The target is the N-acetyltransferase GCN5 from Youngiibacter, and the binder is a small designed protein.

Target sequence: MDGYRIVNEPDEGKFFVVTESGERLGEMEYILKDGLITVLHTNLEPVLQGTGMGQKLVDNVADFARDNNFKVNASCFYARKVLAKHADRYADILGPEVEATL

Starting binder sequence: DLEREFERVVRAFARYLRRRDGRLPEGEARRRARRRARAIVEEFGAEEVFEQVRENPEQFAFDTLYSLREDIEASQ

Every structure and every verdict on binding below was computed; none was measured in the laboratory.

The first variant carried two edits to the binder: Phe62Leu in helix 4 and Leu68Glu in the loop that follows it. Predicted binding was weakened relative to the baseline, which was still the starting design. Neither the baseline nor the variant had a reliable modelled placement on the target, so no contacts could explain the result. In chemical terms, the first edit gave up an aromatic ring and the second put a negative charge where a greasy side chain had been. Which of them did the harm was not separable. The starting design remained the baseline.

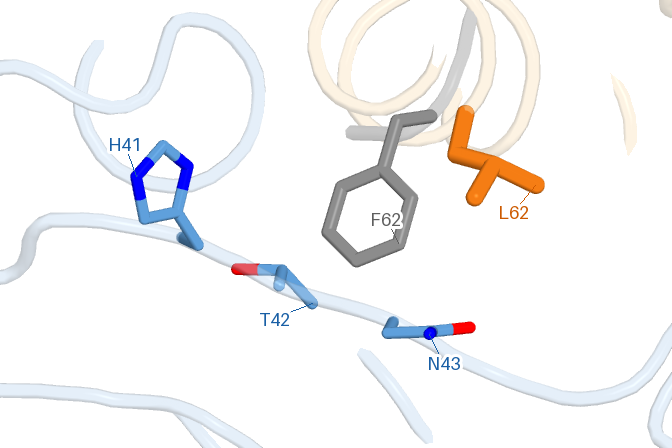
Phe62Leu in close-up, with the old side chain in gray, the new one in orange and target residues His41, Thr42 and Asn43 in blue. These views use one predicted model apiece and draw its polar contacts as dashes; a bond that most other predictions lack is treated as absent in the text.

The next variant combined Phe44Trp in helix 2 with Phe60Met in helix 4. The expected effect of the pair on affinity was detrimental. Again the binder could not be placed with confidence, before or after, so the contacts were silent on the cause. Tryptophan kept an aromatic ring at 44 but was bulkier, while methionine kept a greasy side chain at 60 but lost the ring. Either change might have mattered. Both were dropped.

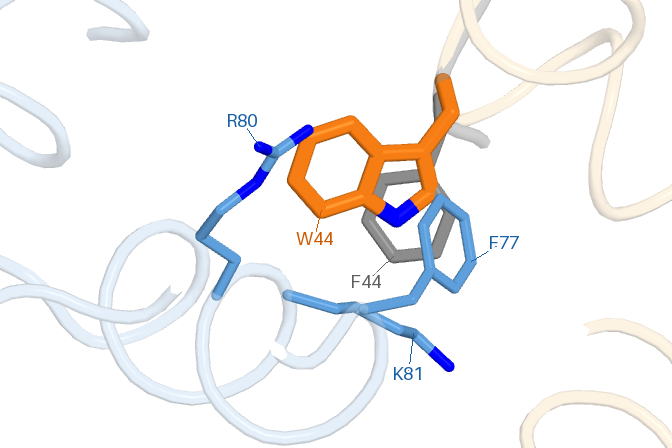
Phe44Trp in close-up, with the old binder laid onto the new pose and target residues Phe77, Arg80 and Lys81 drawn.

Helix 2 and helix 4 were edited again in a variant with Phe44Arg and Phe62Leu. For binding to the target, this combination was predicted to be detrimental. Arginine replaced an aromatic, uncharged side chain with a long, positively charged one, and leucine at 62 once more removed a ring. With no dependable pose on either side of the comparison, the loss could not be traced to particular target residues. Phe62Leu had now appeared in two weakened variants, but with a different partner each time, so the evidence against it was suggestive only. The baseline did not change.

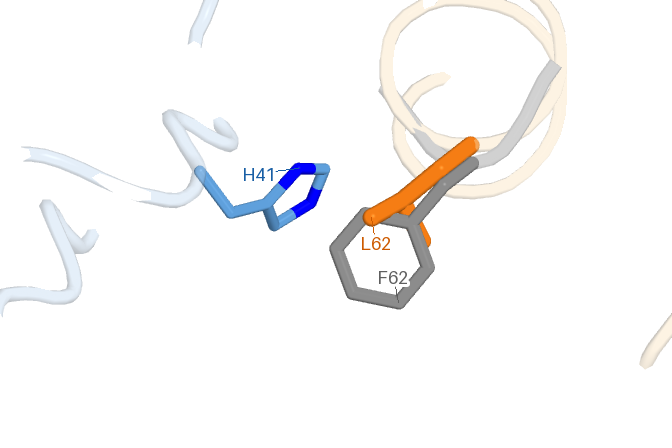
Phe62Leu in close-up, with the old binder laid onto the new pose and target residue His41 drawn.

Another variant joined Glu48Asp in helix 3 to Phe62Tyr in helix 4. The binder with these edits was predicted to outbind the baseline. It also had a pose that could be read. Asp48 lay against Phe77 and Lys81 of the target and formed a salt bridge with that lysine. Tyr62 rested against the target's His41 and Asn43, and its backbone hydrogen-bonded to Asn43. A negative charge facing a lysine is favorable chemistry, which probably helped, although glutamate carries the same charge and the old contacts were unknown. Both edits were carried forward together, with the credit undivided.

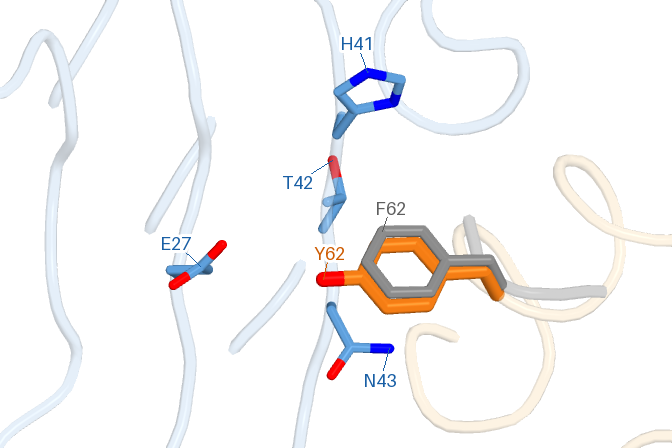
Phe62Tyr in close-up, with target residues Glu27, His41, Thr42 and Asn43 drawn.

On this new baseline, Arg20Trp in helix 1 was paired with Asp71Tyr in the loop after helix 4. The variant's grip on the target was predicted to loosen greatly. In the baseline, Arg20 formed a salt bridge with Glu45 of the target, while Asp71 made no lasting contact. Tryptophan has no charge to offer Glu45, so the loss of that ion pair was a likely contributor. The variant's own pose was too uncertain to show what replaced it. Neither edit was kept.

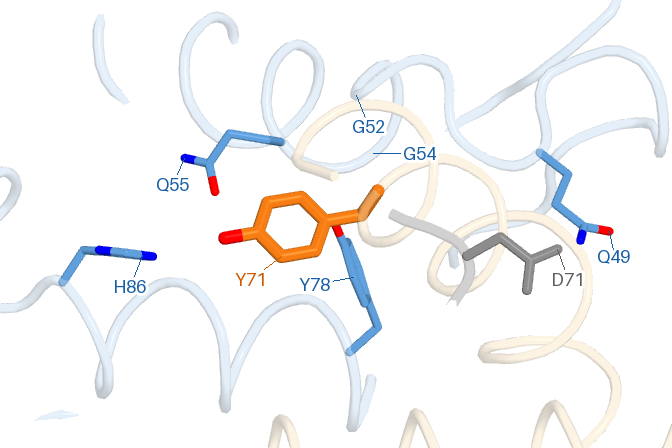
Asp71Tyr in close-up, with the variant laid onto the earlier design's pose and target residues Gln49, Gly52, Gly54, Gln55, Tyr78 and His86 drawn.

Position 20 was edited once more, this time as Arg20Gly, together with Ser75Leu near the end of the chain. With these edits made, binding to the target was predicted to go down sharply. Glycine has no side chain with which to meet Glu45, so the baseline's salt bridge could not survive, and that probably hurt. Ser75 had no consistent contact with the target beforehand, and the new leucine could not be placed reliably. The two edits were not tested apart, and both were set aside.

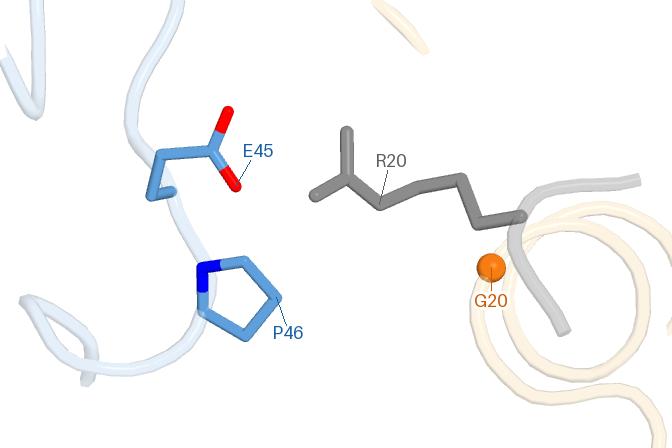
Arg20Gly in close-up, with target residues Glu45 and Pro46 drawn.

The following variant held Arg36Tyr in helix 2 and Glu70Pro in the loop. Predicted binding was improved relative to the baseline, and by a large margin. Residue 36 lay against the target's Gln49 both before and after, so tyrosine kept the contact while shedding a positive charge. At 70, glutamate had only brushed Gly50 of the target, whereas the backbone of Pro70 hydrogen-bonded to Gln49. The backbones of Leu68 and Ile72 gained hydrogen bonds to Gln49 too, and Thr64 came to rest against the target's Tyr78. This fuller hold on Gln49 may explain much of the gain, though it could not be assigned to one edit. Tyr36 and Pro70 joined the baseline.

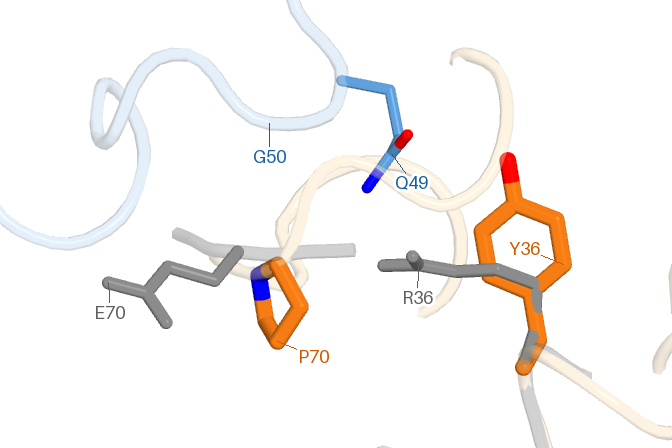
Glu70Pro and Arg36Tyr in close-up, with target residues Gln49 and Gly50 drawn.

Next came Ser67Val, at the end of helix 4, with Glu73Met in the loop. The expected effect on affinity was strongly detrimental. Ser67 had sat against Tyr78 of the target, with its backbone hydrogen-bonded to the same residue; the backbone of Glu73 had hydrogen-bonded to Gln49. The variant had no trustworthy pose in which to look for these contacts. Both edits replaced a polar side chain with a greasy one, which may have suited this region poorly, but the baseline's hydrogen bonds came from the backbone and did not prove it. Ser67 and Glu73 stayed.

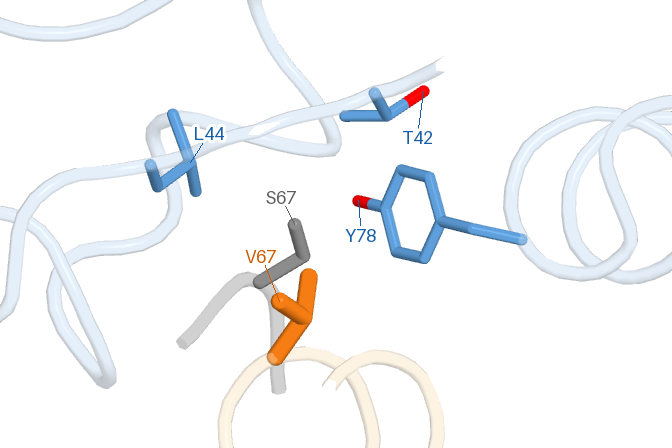
Ser67Val in close-up, with target residues Thr42, Leu44 and Tyr78 drawn.

A further variant brought together Gln52Ala in helix 3 and Ser67Asn in helix 4. For binding to the target, the pair was predicted to be beneficial. Ala52 still lay against the target's Phe77 but lost the hydrogen bond that Gln52 had made to Arg80. Asn67 used its side chain to hydrogen-bond to the backbone of Thr42, and nestled against Leu44 and Tyr78. Elsewhere, Tyr36 and the backbone of Leu65 gained hydrogen bonds to Gln49, while Thr64, Tyr66 and Leu68 each lost a contact. Asparagine's polar side chain plausibly paid for some of those losses. Both edits entered the baseline.

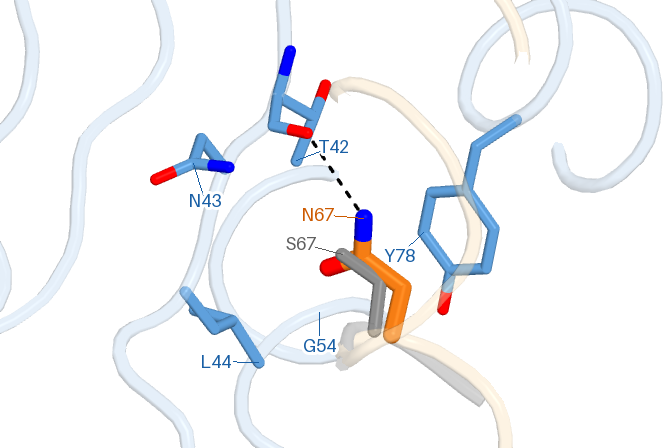
Ser67Asn in close-up, with target residues Thr42, Asn43, Leu44, Gly54 and Tyr78 drawn.

Two phenylalanines were then edited together, as Phe44Glu in helix 2 and Phe60Ser in helix 4. The binder with these edits was predicted to underperform the baseline by far. Phe44 had lain against Phe77, Tyr78 and Lys81 of the target, and Phe60 against the same Phe77. The variant gave no firm pose. Two aromatic side chains had been exchanged for a charged one and a small polar one, so the loss of greasy contact with Phe77 was a reasonable explanation. Both phenylalanines were retained.

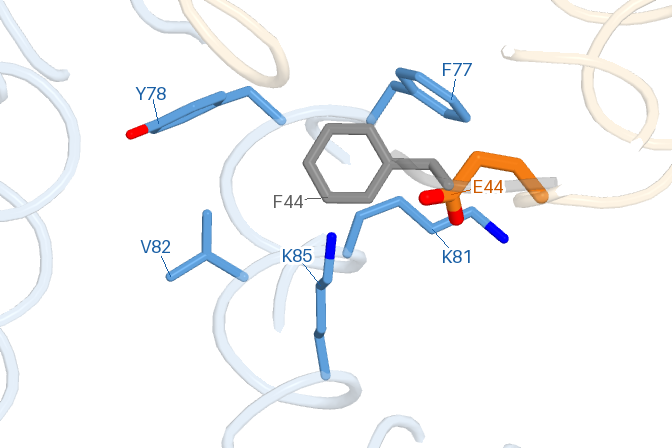
Phe44Glu in close-up, with target residues Phe77, Tyr78, Lys81, Val82 and Lys85 drawn.

Helix 4 alone was edited in the variant with Tyr62Phe and Leu65Glu. Its grip on the target was predicted to loosen greatly. Tyr62 had touched His41 and Asn43 of the target and hydrogen-bonded to Asn43 through its backbone, and the backbone of Leu65 had hydrogen-bonded to Gln49. Phenylalanine differs from tyrosine only by a missing hydroxyl, for which no contact had been seen, while glutamate brought a new negative charge. The charge might have been the larger disturbance, but without a dependable pose this stayed open. The baseline kept Tyr62 and Leu65.

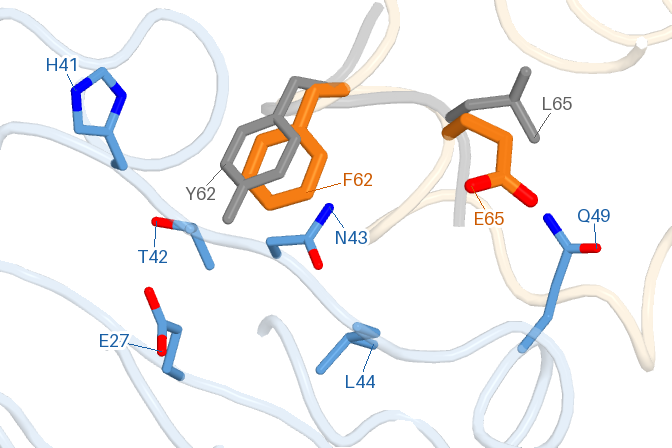
Tyr62Phe and Leu65Glu in close-up, with the variant laid onto the earlier design's pose and target residues Glu27, His41, Thr42, Asn43, Leu44 and Gln49 drawn.

Tyr66Trp in helix 4 and Leu68Phe in the loop made up another variant. With both in place, binding to the target was predicted to go down sharply. Yet the edited residues kept their partners: Trp66 lay against Leu44, Pro46 and Gln49 of the target as Tyr66 had, and Phe68 grazed Gln49 and Gly50 as Leu68 had. The visible losses were elsewhere, in Asp48's packing against Lys81 and the hydrogen bond from Leu65's backbone to Gln49. Those changes seemed too small to explain so large a drop. Neither bulkier side chain was adopted.

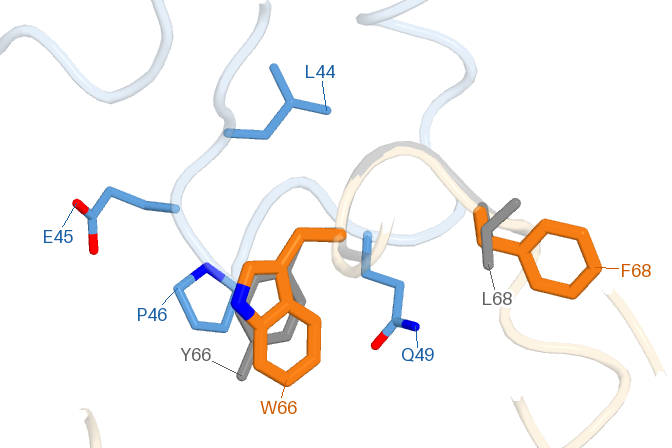
Tyr66Trp and Leu68Phe in close-up, with target residues Leu44, Glu45, Pro46 and Gln49 drawn.

The loop was edited at neighboring positions with Leu68Glu and Arg69Ser. Predicted binding was much weakened relative to the baseline. Glu68 actually gained a hydrogen bond to the target's Gln49 and lay against it, where leucine had made only light contact. Ser69, however, lost Arg69's slight touch on Gly50 and Gly52. Tyr66 and Pro70 picked up new contacts, but Asn67 lost its hydrogen bond to the backbone of Thr42, and Leu65 its backbone bond to Gln49. Losing Asn67's bond may have outweighed the local gain. The baseline stood.

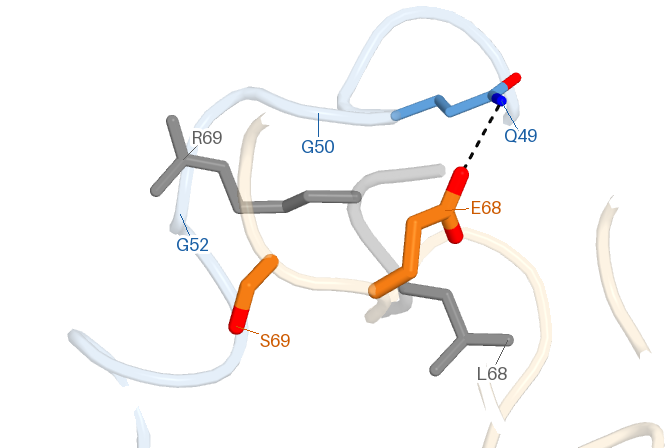
Leu68Glu and Arg69Ser in close-up, with target residues Gln49, Gly50 and Gly52 drawn.

Phe44Leu in helix 2 and Asn67Met in helix 4 were combined next. The expected effect on affinity was strongly detrimental. Leu44 still met Phe77 and Lys81 of the target, and its backbone hydrogen-bonded to Lys81, but contact with Tyr78 was gone. Met67 spread over Thr42, Asn43, Leu44 and Tyr78, yet could not replace asparagine's side-chain hydrogen bond to the backbone of Thr42. Asp63's backbone gained a bond to Thr42, while Leu65's bond to Gln49 disappeared. The lost ring and the lost polar group were both plausible causes. Phe44 and Asn67 remained.

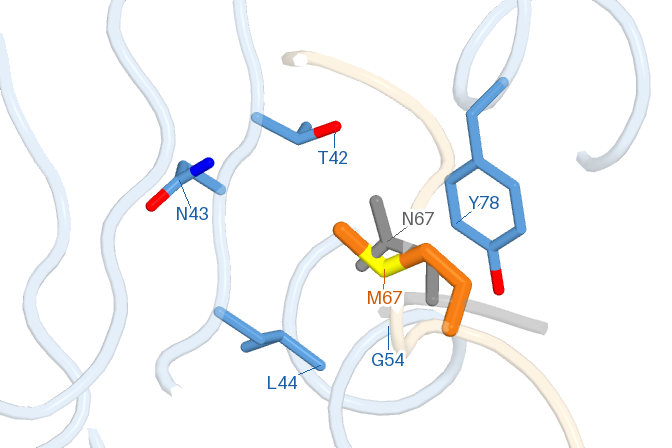
Asn67Met in close-up, with target residues Thr42, Asn43, Leu44, Gly54 and Tyr78 drawn.

One variant joined Arg20Lys in helix 1 to Gln59Arg in helix 4. For binding to the target, it was predicted to be beneficial. Lys20 reproduced what Arg20 had done, a salt bridge with Glu45 and packing against Pro46. Gln59 had hydrogen-bonded to His41 and lain against it; Arg59 kept the packing and hydrogen-bonded instead to the backbone of Leu40 and to Ser75 of the target. Tyr66 also came up against Glu45. Arginine's longer, polar reach probably helped, although Arg20Lys was never tested without it. Both edits were carried forward.

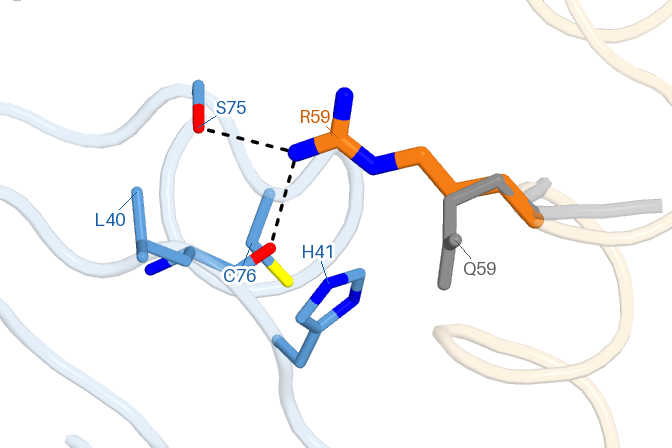
Gln59Arg in close-up, with target residues Leu40, His41, Ser75 and Cys76 drawn.

Two charged residues were edited in the variant with Lys20Tyr in helix 1 and Asp48Trp in helix 3. The binder carrying them was predicted to fall far short of the baseline. Lys20 had paired with the target's Glu45, and Asp48 with its Lys81. Tyrosine and tryptophan are aromatic but uncharged here, so neither salt bridge could be kept, which likely weakened the interface. No reliable pose emerged to show any compensation. Lys20 and Asp48 were kept.

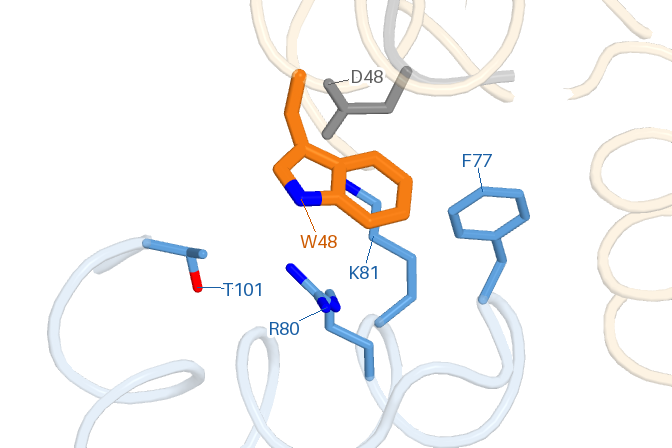
Asp48Trp in close-up, with target residues Phe77, Arg80, Lys81 and Thr101 drawn.

Phe44Tyr in helix 2 was then paired with Phe60Val in helix 4. The variant's grip on the target was predicted to loosen greatly. Phe44 had faced Phe77, Tyr78 and Lys81 of the target, with its backbone hydrogen-bonded to Lys81, and Phe60 had covered Phe77. Tyrosine added a polar hydroxyl to the ring, and valine removed a ring altogether. The smaller side chain at 60 may have left Phe77 less well covered, but the variant's pose was too uncertain to confirm it. The baseline was unchanged.

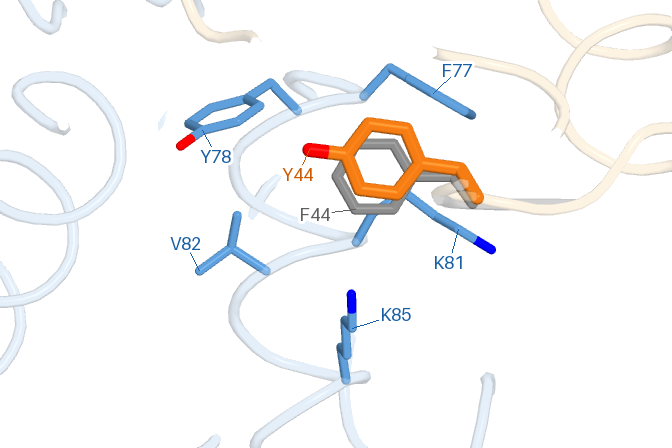
Phe44Tyr in close-up, with target residues Phe77, Tyr78, Lys81, Val82 and Lys85 drawn.

A variant with Phe60Trp in helix 4 and Glu73Leu in the loop followed. With these edits, binding to the target was predicted to go down sharply. Phe60 had been resting on the target's Phe77, and the backbone of Glu73 had hydrogen-bonded to Gln49. Tryptophan preserved aromaticity but added bulk, and leucine discarded a negative charge. Either might have disturbed the fit, and the absence of a firm pose left the cause unresolved. Phe60 and Glu73 stayed in place.

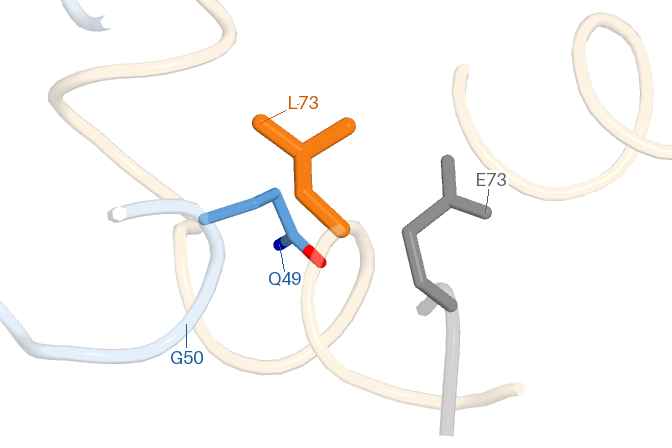
Glu73Leu in close-up, with the variant laid onto the earlier design's pose and target residues Gln49 and Gly50 drawn.

Tyr16Trp in helix 1 and Leu68Pro in the loop formed the next variant. Predicted binding was much weakened relative to the baseline. Tyr16 had hydrogen-bonded to the target's Asn43, whereas Trp16 only skimmed it. Leu68 had used its backbone to bond with Gln49 and with the backbone of Gly50; Pro68 kept no more than a faint touch on Gly50. Phe44's backbone also lost its bond to Lys81. Together these missing hydrogen bonds probably account for much of the decline. Neither edit was kept.

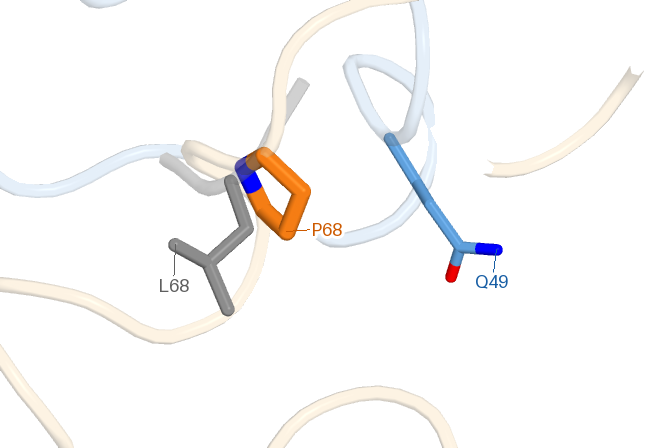
Leu68Pro in close-up, with target residue Gln49 drawn.

The best design overall was therefore the baseline set by Arg20Lys and Gln59Arg, which also held Arg36Tyr, Glu48Asp, Gln52Ala, Phe62Tyr, Ser67Asn and Glu70Pro. It was predicted to bind far better than the starting design, with a confident modelled interface.

Best binder sequence: DLEREFERVVRAFARYLRRKDGRLPEGEARRRARRYARAIVEEFGAEDVFEAVRENPERFAYDTLYNLRPDIEASQ

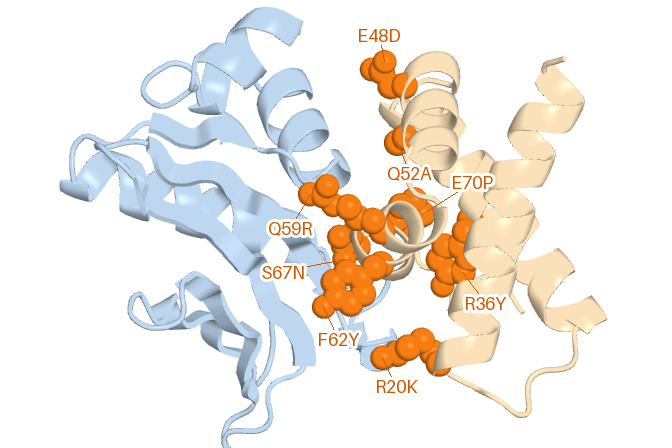
The whole final complex, with the target in pale blue, the binder in pale orange and the side chains that differ from the start as orange spheres.

What the predictions favored on this target was a greasy, aromatic center ringed by matched charges and hydrogen bonds. Binder positions 44 and 60 faced the target's Phe77, with 44 also reaching Tyr78 and Lys81. Phenylalanine was never bettered at either: larger, smaller, polar and charged replacements all came in weakened variants, though always alongside a second edit. Position 20 called for a positive charge opposite Glu45, and lysine or arginine served; tryptophan, glycine and tyrosine did not. Position 48 suited an acid facing Lys81.

Along helix 4, the predictions favored arginine at 59, tyrosine at 62 and asparagine at 67, where the side chain could reach the backbone of Thr42. Valine and methionine at 67 both appeared in much weaker variants. Tyrosine at 16 offered a hydrogen bond to Asn43. In the loop, the backbones of residues 68, 70, 72 and 73 held Gln49, with proline accepted at 70 but not favored at 68. Leucine at 68 and glutamate at 73 were best left alone, even though their side chains showed little that explained why.

The edits to avoid were those that stripped charge from 20 or 48, removed the rings at 44 or 60, or put a purely greasy side chain at 67. Because edits were always made in pairs, each of these lessons is a well-supported lean, not a proven rule.